Researcher: The target is a hemerythrin domain-containing protein from a Gammaproteobacteria bacterium: MSVSEFFSAQHRACDRVFEQLEEAVSRDGWPQADALYTRLCQDTLQHFSNEEEGLFPLFEEKTGMQAGPTQVMRGEHVELRELLQRMGDAIQARDRDEVLGTAETFFLFLQQHNVKEEQVLYPMADQALQGSLQELSARVPGFPSSDQA

The starting binder is an antibody Fv: VH: DVQLQESGPSLVKPSQTLSLTCSVTGDWISFFWWSWIRKFPGNRLEYMGYVDLKGDTTYNPSLKSRISITRDTSKNQYYLDLNSVTTEDTATYYCANEFDEYWGQGTLVTVSA VL: DIVLTQSPATLSVTPGNSVSLSCRASQSVRSQLHWYQQKSHESPRLLIKAVSLLHSGIPSRFSGSGSGTDFTLSINSVETEDFGMYFCQQFRSPSYTFGGGTKLEIK

Folding the sequences together gives this model.
Amino acid sequence: MSVSEFFSAQHRACDRVFEQLEEAVSRDGWPQADALYTRLCQDTLQHFSNEEEGLFPLFEEKTGMQAGPTQVMRGEHVELRELLQRMGDAIQARDRDEVLGTAETFFLFLQQHNVKEEQVLYPMADQALQGSLQELSARVPGFPSSDQA
Amino acid sequence: DVQLQESGPSLVKPSQTLSLTCSVTGDWISFFWWSWIRKFPGNRLEYMGYVDLKGDTTYNPSLKSRISITRDTSKNQYYLDLNSVTTEDTATYYCANEFDEYWGQGTLVTVSA
Amino acid sequence: DIVLTQSPATLSVTPGNSVSLSCRASQSVRSQLHWYQQKSHESPRLLIKAVSLLHSGIPSRFSGSGSGTDFTLSINSVETEDFGMYFCQQFRSPSYTFGGGTKLEIK
Repeated sequence: MSVSEFFSAQHRACDRVFEQLEEAVSRDGWPQADALYTRLCQDTLQHFSNEEEGLFPLFEEKTGMQAGPTQVMRGEHVELRELLQRMGDAIQARDRDEVLGTAETFFLFLQQHNVKEEQVLYPMADQALQGSLQELSARVPGFPSSDQA
Repeated sequence: DVQLQESGPSLVKPSQTLSLTCSVTGDWISFFWWSWIRKFPGNRLEYMGYVDLKGDTTYNPSLKSRISITRDTSKNQYYLDLNSVTTEDTATYYCANEFDEYWGQGTLVTVSA
Repeated sequence: DIVLTQSPATLSVTPGNSVSLSCRASQSVRSQLHWYQQKSHESPRLLIKAVSLLHSGIPSRFSGSGSGTDFTLSINSVETEDFGMYFCQQFRSPSYTFGGGTKLEIK
């Protein structure tokens, strides 16, 4: 399993939880929305942690790009965390219109963020980390250490 | 950090093509959407168009028959061509990345006979 | 096209006082609105992303609020470096559009 395959799969998992959350909110399903929001936060924050603590530092070490694409991605993570927090506040208030409005902005920014990673950053990491997958496995929970990528 | 620098002629005659280059520091051109924005005398800003990560373009409908945005990833550059200019195209032209977080310095282009 | 109307066109303020700048959209842009600052002889710079996300490096005296069609940029305790032009921009619908700007000047 490549860097691209592993991390893109995490993007798809977050997308699926987000879609379920948006659906639950649209029909005022607040107990379901509470549970789905908790899961969305867990999955999104774990994915960001896998990148910030594992993928990005190793990529920077192997390529020498300290103030490049990974710095931009970290900045976008801060913004996405803030949008996620706003969504949570609106869910606590049971404010459907605010949840859906904030969710639209969150999903737009998340998809643009994910496209940059999937189409540019992850392919660069696939190349730069070919000999370093064991190091990545040591830093990222669930990344296969025996995958011959 | 991203740095952008516009270059090209400062004077263009009516009916000619205005051609500008945006040079990008680092290998970021394929990482972002890249846009052209212009500022007319009187402080009015107009979004002209952008090229995305795949190289596909989206143009302001008011310009669509005259505008072309292209890129050269080997040179870290992207380009604006605006055909059939008139004096109404006199403006300061900026390149910027997506969501216009980083802008170039701007280049004033005057269209005059 | 979505028209953004900024008011006032010019706002005179004594440093240390607080101000609010208005941006009104001709139709809903939800939360998809940016604020920019442009000082004399400088490029525009992003201040606030998506209504209220303070951009990295921007002082906390700047804040944004609103949704739908009515948006506000607030500057708490204006400093001399804050004078210049302020623009809003919507990014919900291509072609993306800018407001006409508000000039913030010393009183």

Where does it sit?

Modeller: On a mostly helical surface, with hydrophobic residues such as Pro69, Val72 and Phe109 among charged ones such as Glu79, Arg86, Glu104 and Lys116. Numbering is sequential along each chain; binder residues carry VH or VL, and all others are the target's. The structures are predicted, and every binding verdict is computed from them rather than measured.

Researcher: VH Phe31 rests on Pro69, Val72, Met73, Lys116 and Val120, while VH Ser30 grazes Val120. What does VH Ser30Gly + VH Phe31Leu do?

Modeller: Predicted binding is much weaker. The leucine misses Met73, and VL Gln32 loses its hydrogen bond to Glu104. Poorer filling or a looser loop could be responsible.

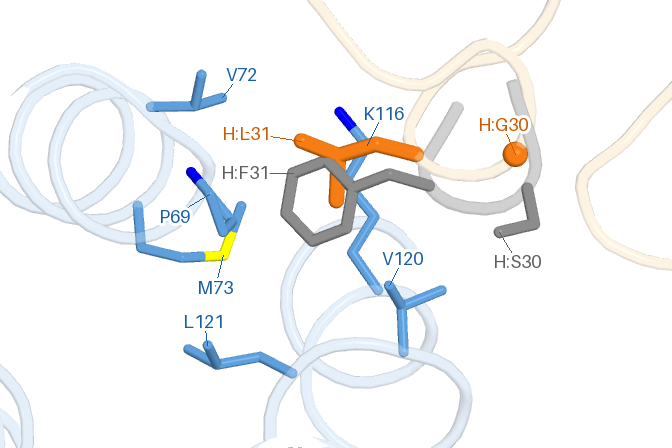
VH Ser30Gly + VH Phe31Leu near Pro69, Met73 and Val120, with old side chains gray, new ones orange and target residues blue. The close-ups each come from a single predicted structure, whose polar contacts are dashed; the text follows the consensus of the predictions, so the two can differ.

Researcher: VL Leu53 lies against Glu82, Leu83 and Arg86, and VL His55 brushes Glu79. What about VL Leu53Met + VL His55Gln?

Modeller: This mutant is predicted to bind better and becomes the baseline. Methionine trades Arg86 for Glu79, which the glutamine still only brushes. The flexible methionine may fit this helix better, though neither edit is tested alone.

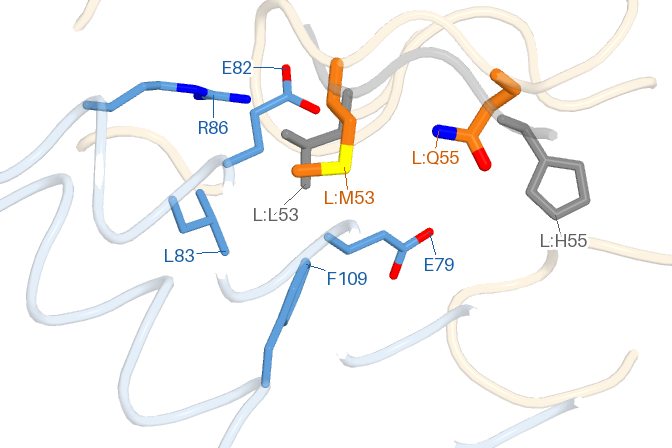
VL Leu53Met + VL His55Gln beside target Glu79, Glu82, Leu83 and Arg86.

Researcher: VH Phe31 covers the patch around Val72, and VH Lys54 contacts Gln119. How does VH Phe31Asp + VH Lys54Leu fare?

Modeller: Predicted affinity decreases sharply, and no reliable pose emerges. Burying a carboxylate in that largely hydrophobic patch is plausibly costly, but the other edit may contribute.

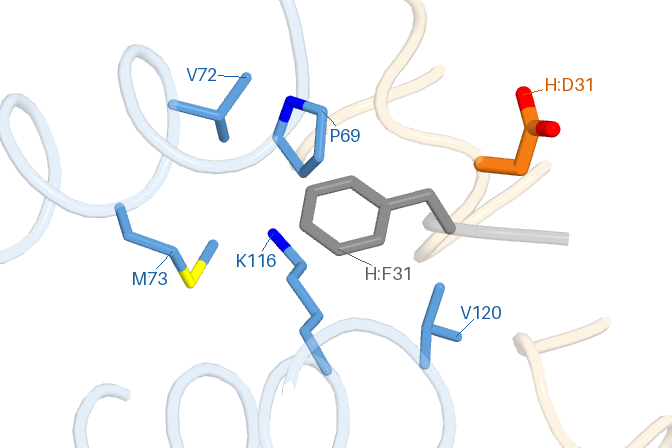
VH Phe31Asp overlaid on the earlier pose, with target Pro69, Val72 and Met73.

Researcher: VL Gln32 hydrogen-bonds to Glu104 and touches Thr105. And VL Gln32Met?

Modeller: Predicted binding is about the same, so the baseline stays. Methionine lies along Glu104, Thr105 and Leu108, perhaps making up in packing for the lost hydrogen bond.

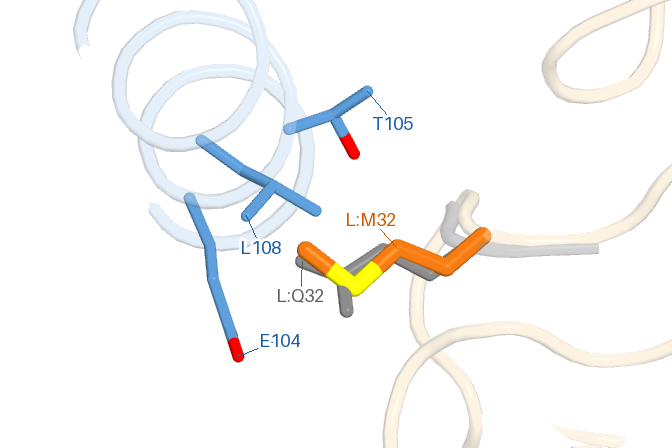
VL Gln32Met with target Glu104, Thr105 and Leu108.

Researcher: Here VH Trp28 spans Met65, Pro69, Val120 and Met124. What happens with VH Trp28Ser?

Modeller: It is a poorer predicted binder. Serine makes no lasting contact, so the cost probably comes from uncovering that hydrophobic surface.

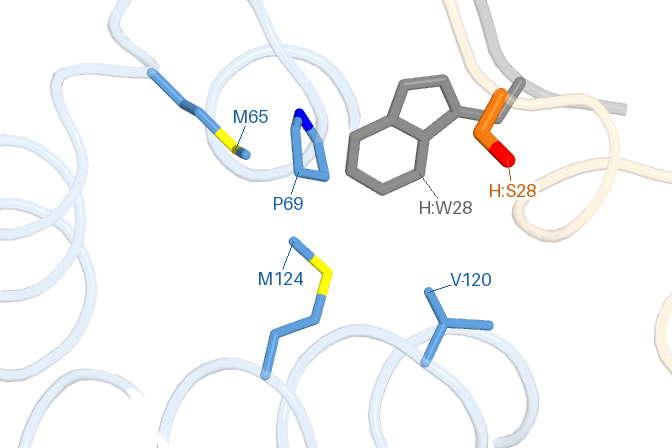
VH Trp28Ser with target Met65, Pro69, Val120 and Met124.

Researcher: The VL Ala50 backbone hydrogen-bonds to Arg86, and VH Phe31 still covers the Val72 patch. What of VH Phe31Ala + VL Ala50Asp?

Modeller: The mutant is predicted to bind far worse and cannot be placed with confidence. Removing the ring, adding a charge at the interface, or both could explain it.

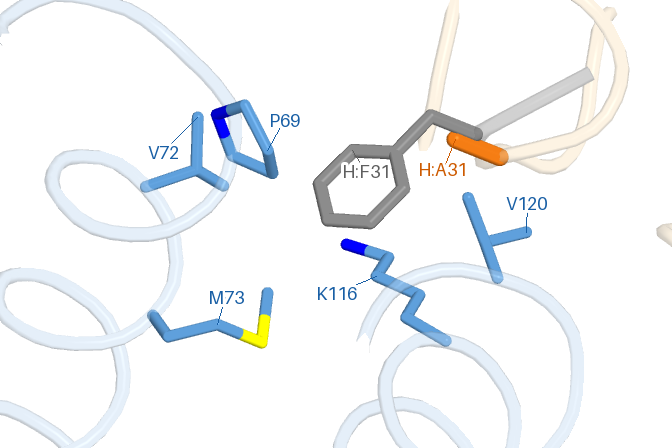
VH Phe31Ala overlaid on the earlier pose, with target Pro69, Val72 and Met73.

Researcher: VL Lys49, in the framework, lies against Glu79 and Phe109 and forms a salt bridge with Glu79. How does VL Lys49Arg compare?

Modeller: Predicted affinity decreases. Arginine keeps the bridge and the Phe109 contact but loses the packing against Glu79, and the VL Gln32 hydrogen bond to Glu104 disappears. Shape seems to matter here as well as charge.

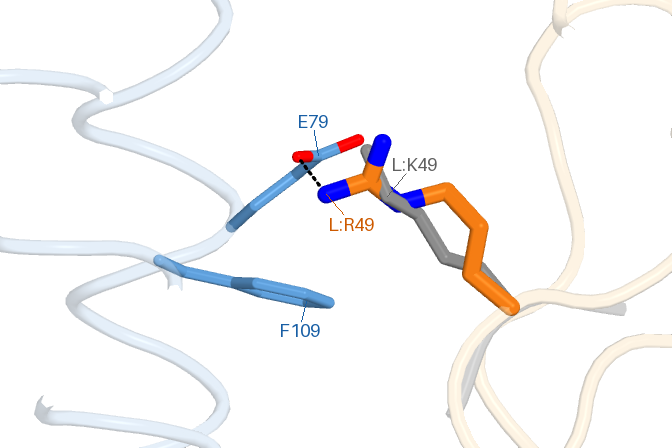
VL Lys49Arg with target Glu79 and Phe109.

Researcher: VL Ser52 hydrogen-bonds to Arg86. What follows from VL Ser52Gly?

Modeller: Predicted affinity is essentially unchanged, and serine stays. Glycine only skims Glu82 and Arg86, suggesting that this hydrogen bond adds little.

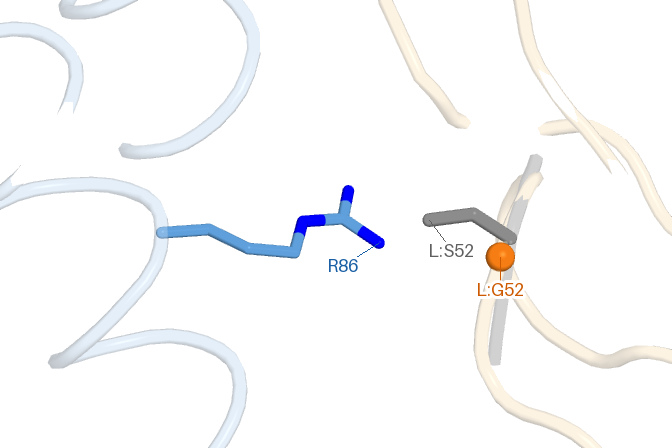
VL Ser52Gly beside target Arg86.

Researcher: VH Phe99 sits against Phe109 and Gln112. What about VH Phe99Tyr?

Modeller: It is predicted to bind about as well, and is not kept. Tyrosine gains a hydrogen bond to Gln112 but gives up Phe109, and those changes may cancel.

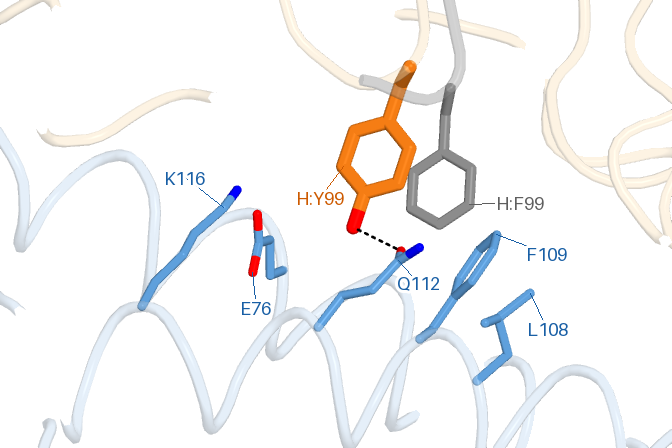
VH Phe99Tyr with target Phe109 and Gln112.

Researcher: With that same ring on Phe109 and Gln112, and the VL Ala50 backbone bonded to Arg86, what does VH Phe99Ile + VL Ala50Asp give?

Modeller: A far poorer predicted binder, with no dependable pose. Both mutants containing VL Ala50Asp behave this way, so an acid near Glu79 and Phe109 is suspect, but each also removes an aromatic ring.

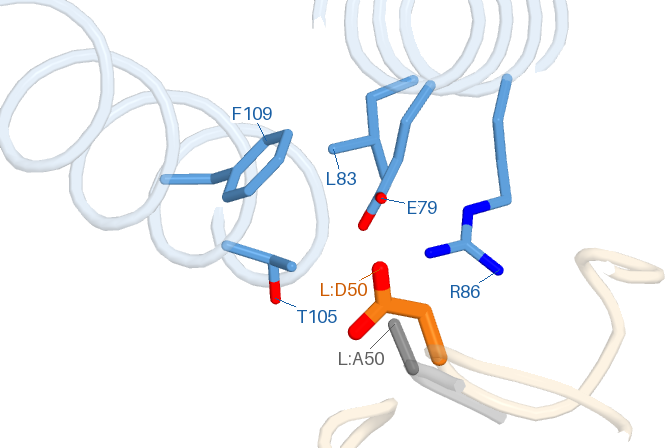
VL Ala50Asp with target Glu79, Arg86 and Phe109.

Researcher: VL Ser31 lightly touches Glu98, Gly101, Thr102 and Thr105, while VL Phe91 presses on Leu108 and Phe109. And VL Ser31Tyr + VL Phe91Leu?

Modeller: Predicted binding is far weaker. Tyrosine hydrogen-bonds to Glu98 and contacts Gly101, but leucine has no stable hold on the target, and VL Gln32 loses its bond to Glu104. The lost aromatic packing may outweigh the gains.

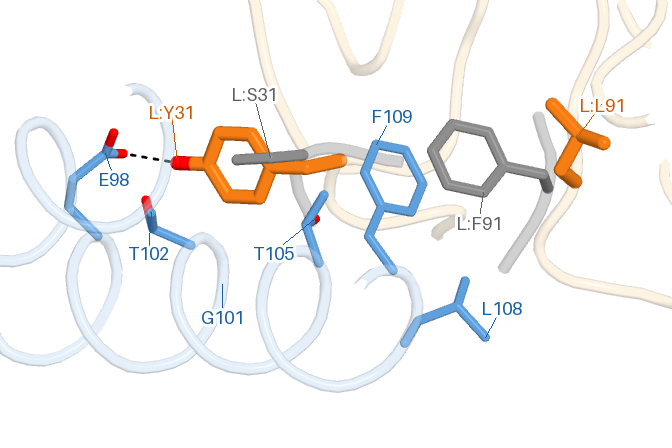
VL Ser31Tyr + VL Phe91Leu with target Glu98, Gly101, Leu108 and Phe109.

Researcher: Returning to the ring against Phe109 and Gln112, what does VH Phe99His do?

Modeller: Predicted affinity increases, making this the baseline. Histidine keeps Phe109 and hydrogen-bonds to Gln112. Its small polar ring apparently combines what phenylalanine and tyrosine offer separately.

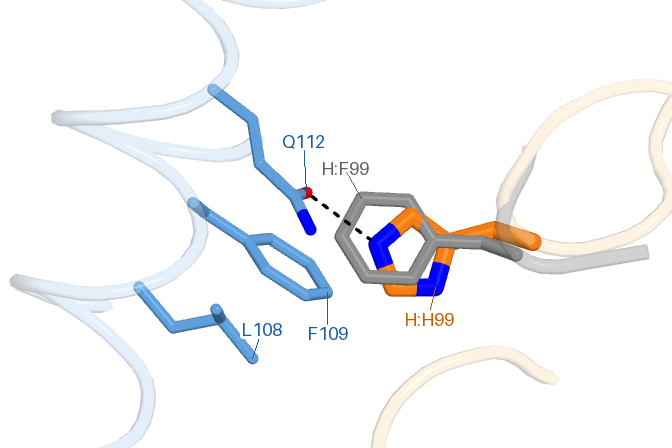
VH Phe99His with target Leu108, Phe109 and Gln112.

Researcher: VH Trp28 now touches Met65 and Pro69. How does VH Trp28Ser fare on this baseline?

Modeller: Predicted binding hardly changes, and tryptophan stays. Serine again finds no steady partner. Tryptophan covers less of the target in this baseline, which may be why removing it matters less.

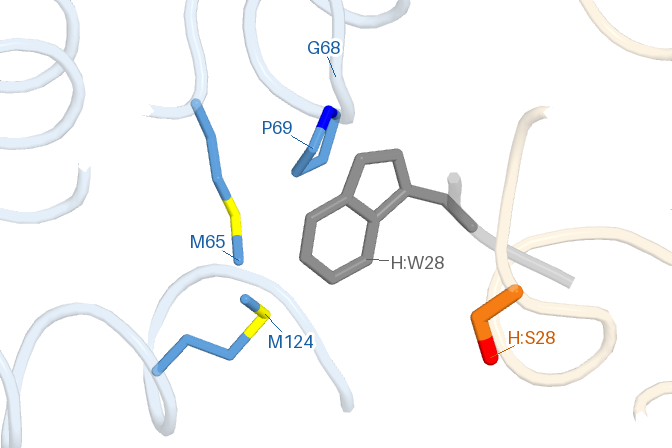
VH Trp28Ser with target Met65, Gly68 and Pro69.

Researcher: VH Asp100 has no consistent target contact, and VL Gln32 hydrogen-bonds to Glu104. What about VH Asp100Gly + VL Gln32Met?

Modeller: This is a better predicted binder, and both edits enter the baseline. Methionine meets Glu104, Thr105 and Leu108, while glycine still has no partner. VH Trp28 gains Val72, VH Phe32 gains Lys116, VH Trp33 gains Val115, and VH Glu98 no longer sits close to the like-charged Glu76. Since VL Gln32Met alone is neutral on an earlier baseline, glycine may let the VH loops settle, or the edits may cooperate.

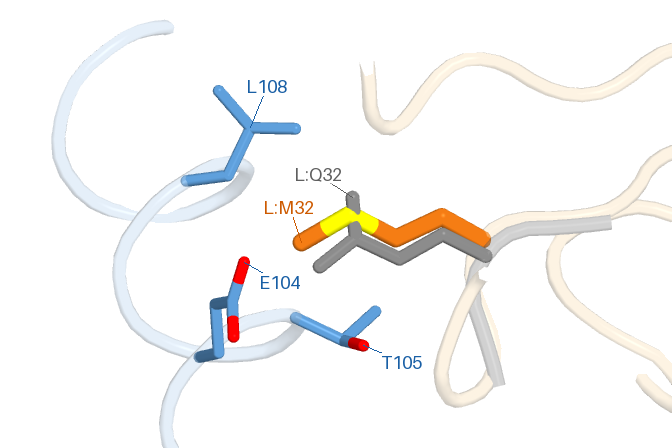
VL Gln32Met beside target Glu104, Thr105 and Leu108.

Researcher: VL Val51 just reaches Arg86. What does VL Val51Ile change?

Modeller: Predicted affinity stays level, and the baseline holds. Isoleucine also only grazes Arg86, so its extra carbon probably finds little to cover.

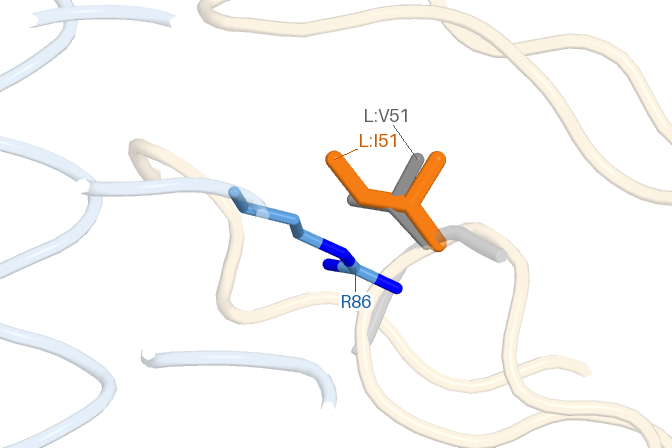
VL Val51Ile beside target Arg86.

Researcher: VH Phe32 leans on Val72 and Lys116, and VL Ser52 hydrogen-bonds to Arg86. And VH Phe32Arg + VL Ser52Ile?

Modeller: That mutant is predicted to bind worse. Arginine loses the ring's packing and puts positive charge near Lys116, isoleucine rests on Arg86 without the hydrogen bond, and VH Glu98 again approaches Glu76. Repulsion and lost packing are likely causes, though the edits are not separated.

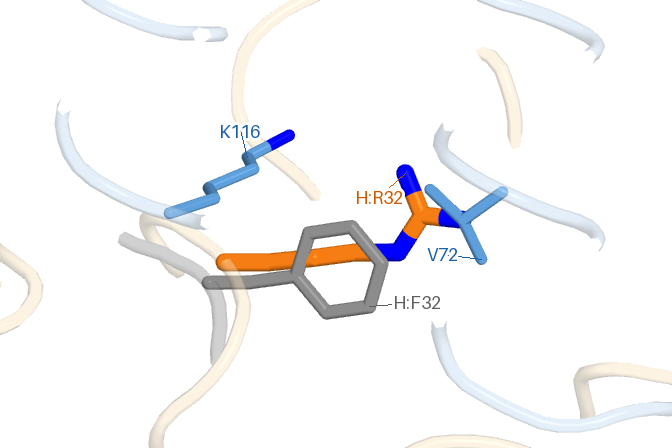
VH Phe32Arg with target Val72 and Lys116.

Researcher: VH Tyr102 brushes Val72, while VL Lys49 pairs with Glu79 and touches Phe109. What about VH Tyr102Ser + VL Lys49Tyr?

Modeller: Predicted affinity decreases greatly. Serine has no steady contact, and the new tyrosine touches Glu79 and Phe109 but cannot form the salt bridge. VL Ser31 gains hydrogen bonds to Gly101 and Thr105, apparently too little compensation. The missing bridge is a plausible cause, although the VH edit may share responsibility.

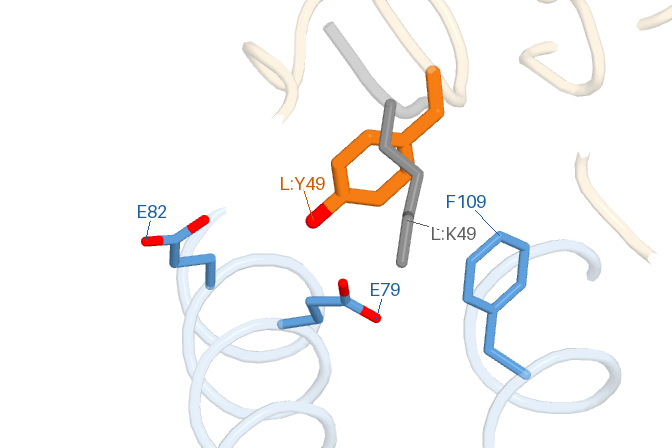
VL Lys49Tyr with target Glu79, Glu82 and Phe109.

Researcher: Which design comes out best overall?

Modeller: The one carrying VH Phe99His + VH Asp100Gly + VL Gln32Met + VL Leu53Met + VL His55Gln. It is predicted to bind far better than the start, with a confidently modelled interface: VH: DVQLQESGPSLVKPSQTLSLTCSVTGDWISFFWWSWIRKFPGNRLEYMGYVDLKGDTTYNPSLKSRISITRDTSKNQYYLDLNSVTTEDTATYYCANEHGEYWGQGTLVTVSA VL: DIVLTQSPATLSVTPGNSVSLSCRASQSVRSMLHWYQQKSHESPRLLIKAVSMLQSGIPSRFSGSGSGTDFTLSINSVETEDFGMYFCQQFRSPSYTFGGGTKLEIK

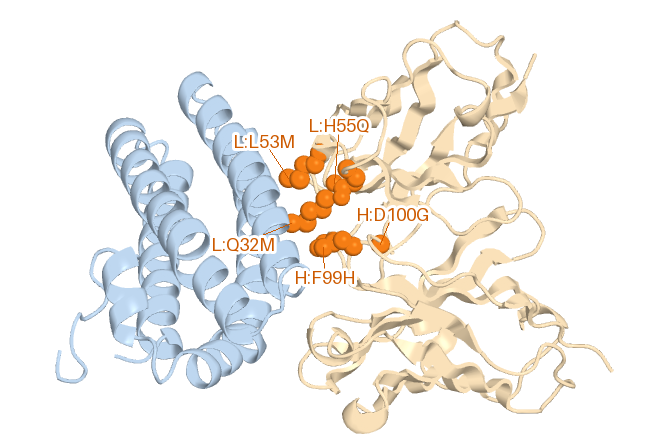
The whole final complex, with the target pale blue, the binder pale orange and side chains that differ from the start as orange spheres.

Researcher: What does this target want from a binder?

Modeller: The predictions favor aromatic rings on its hydrophobic patches: VH Phe31 and VH Phe32 around Val72 and Lys116, and VL Phe91 on Leu108 and Phe109, though that evidence comes from paired edits. Single edits support histidine at VH 99, reaching both Phe109 and Gln112, and lysine over arginine at VL 49, facing Glu79. The value of VH Trp28 depends on the baseline.

The favored design also has flexible methionines at VL 32 and VL 53 and glycine at VH 100. It keeps salt bridges from VH Glu98 to Lys116 and from VL Arg30 and VL Arg92 to Glu104, none probed directly. VL 51 and VL 52 tolerate modest changes. The predictions argue against shrinking or charging the aromatics at VH 31, VH 32 and VL 91, removing the positive charge opposite Glu79 and, less certainly, placing an acid at VL 50.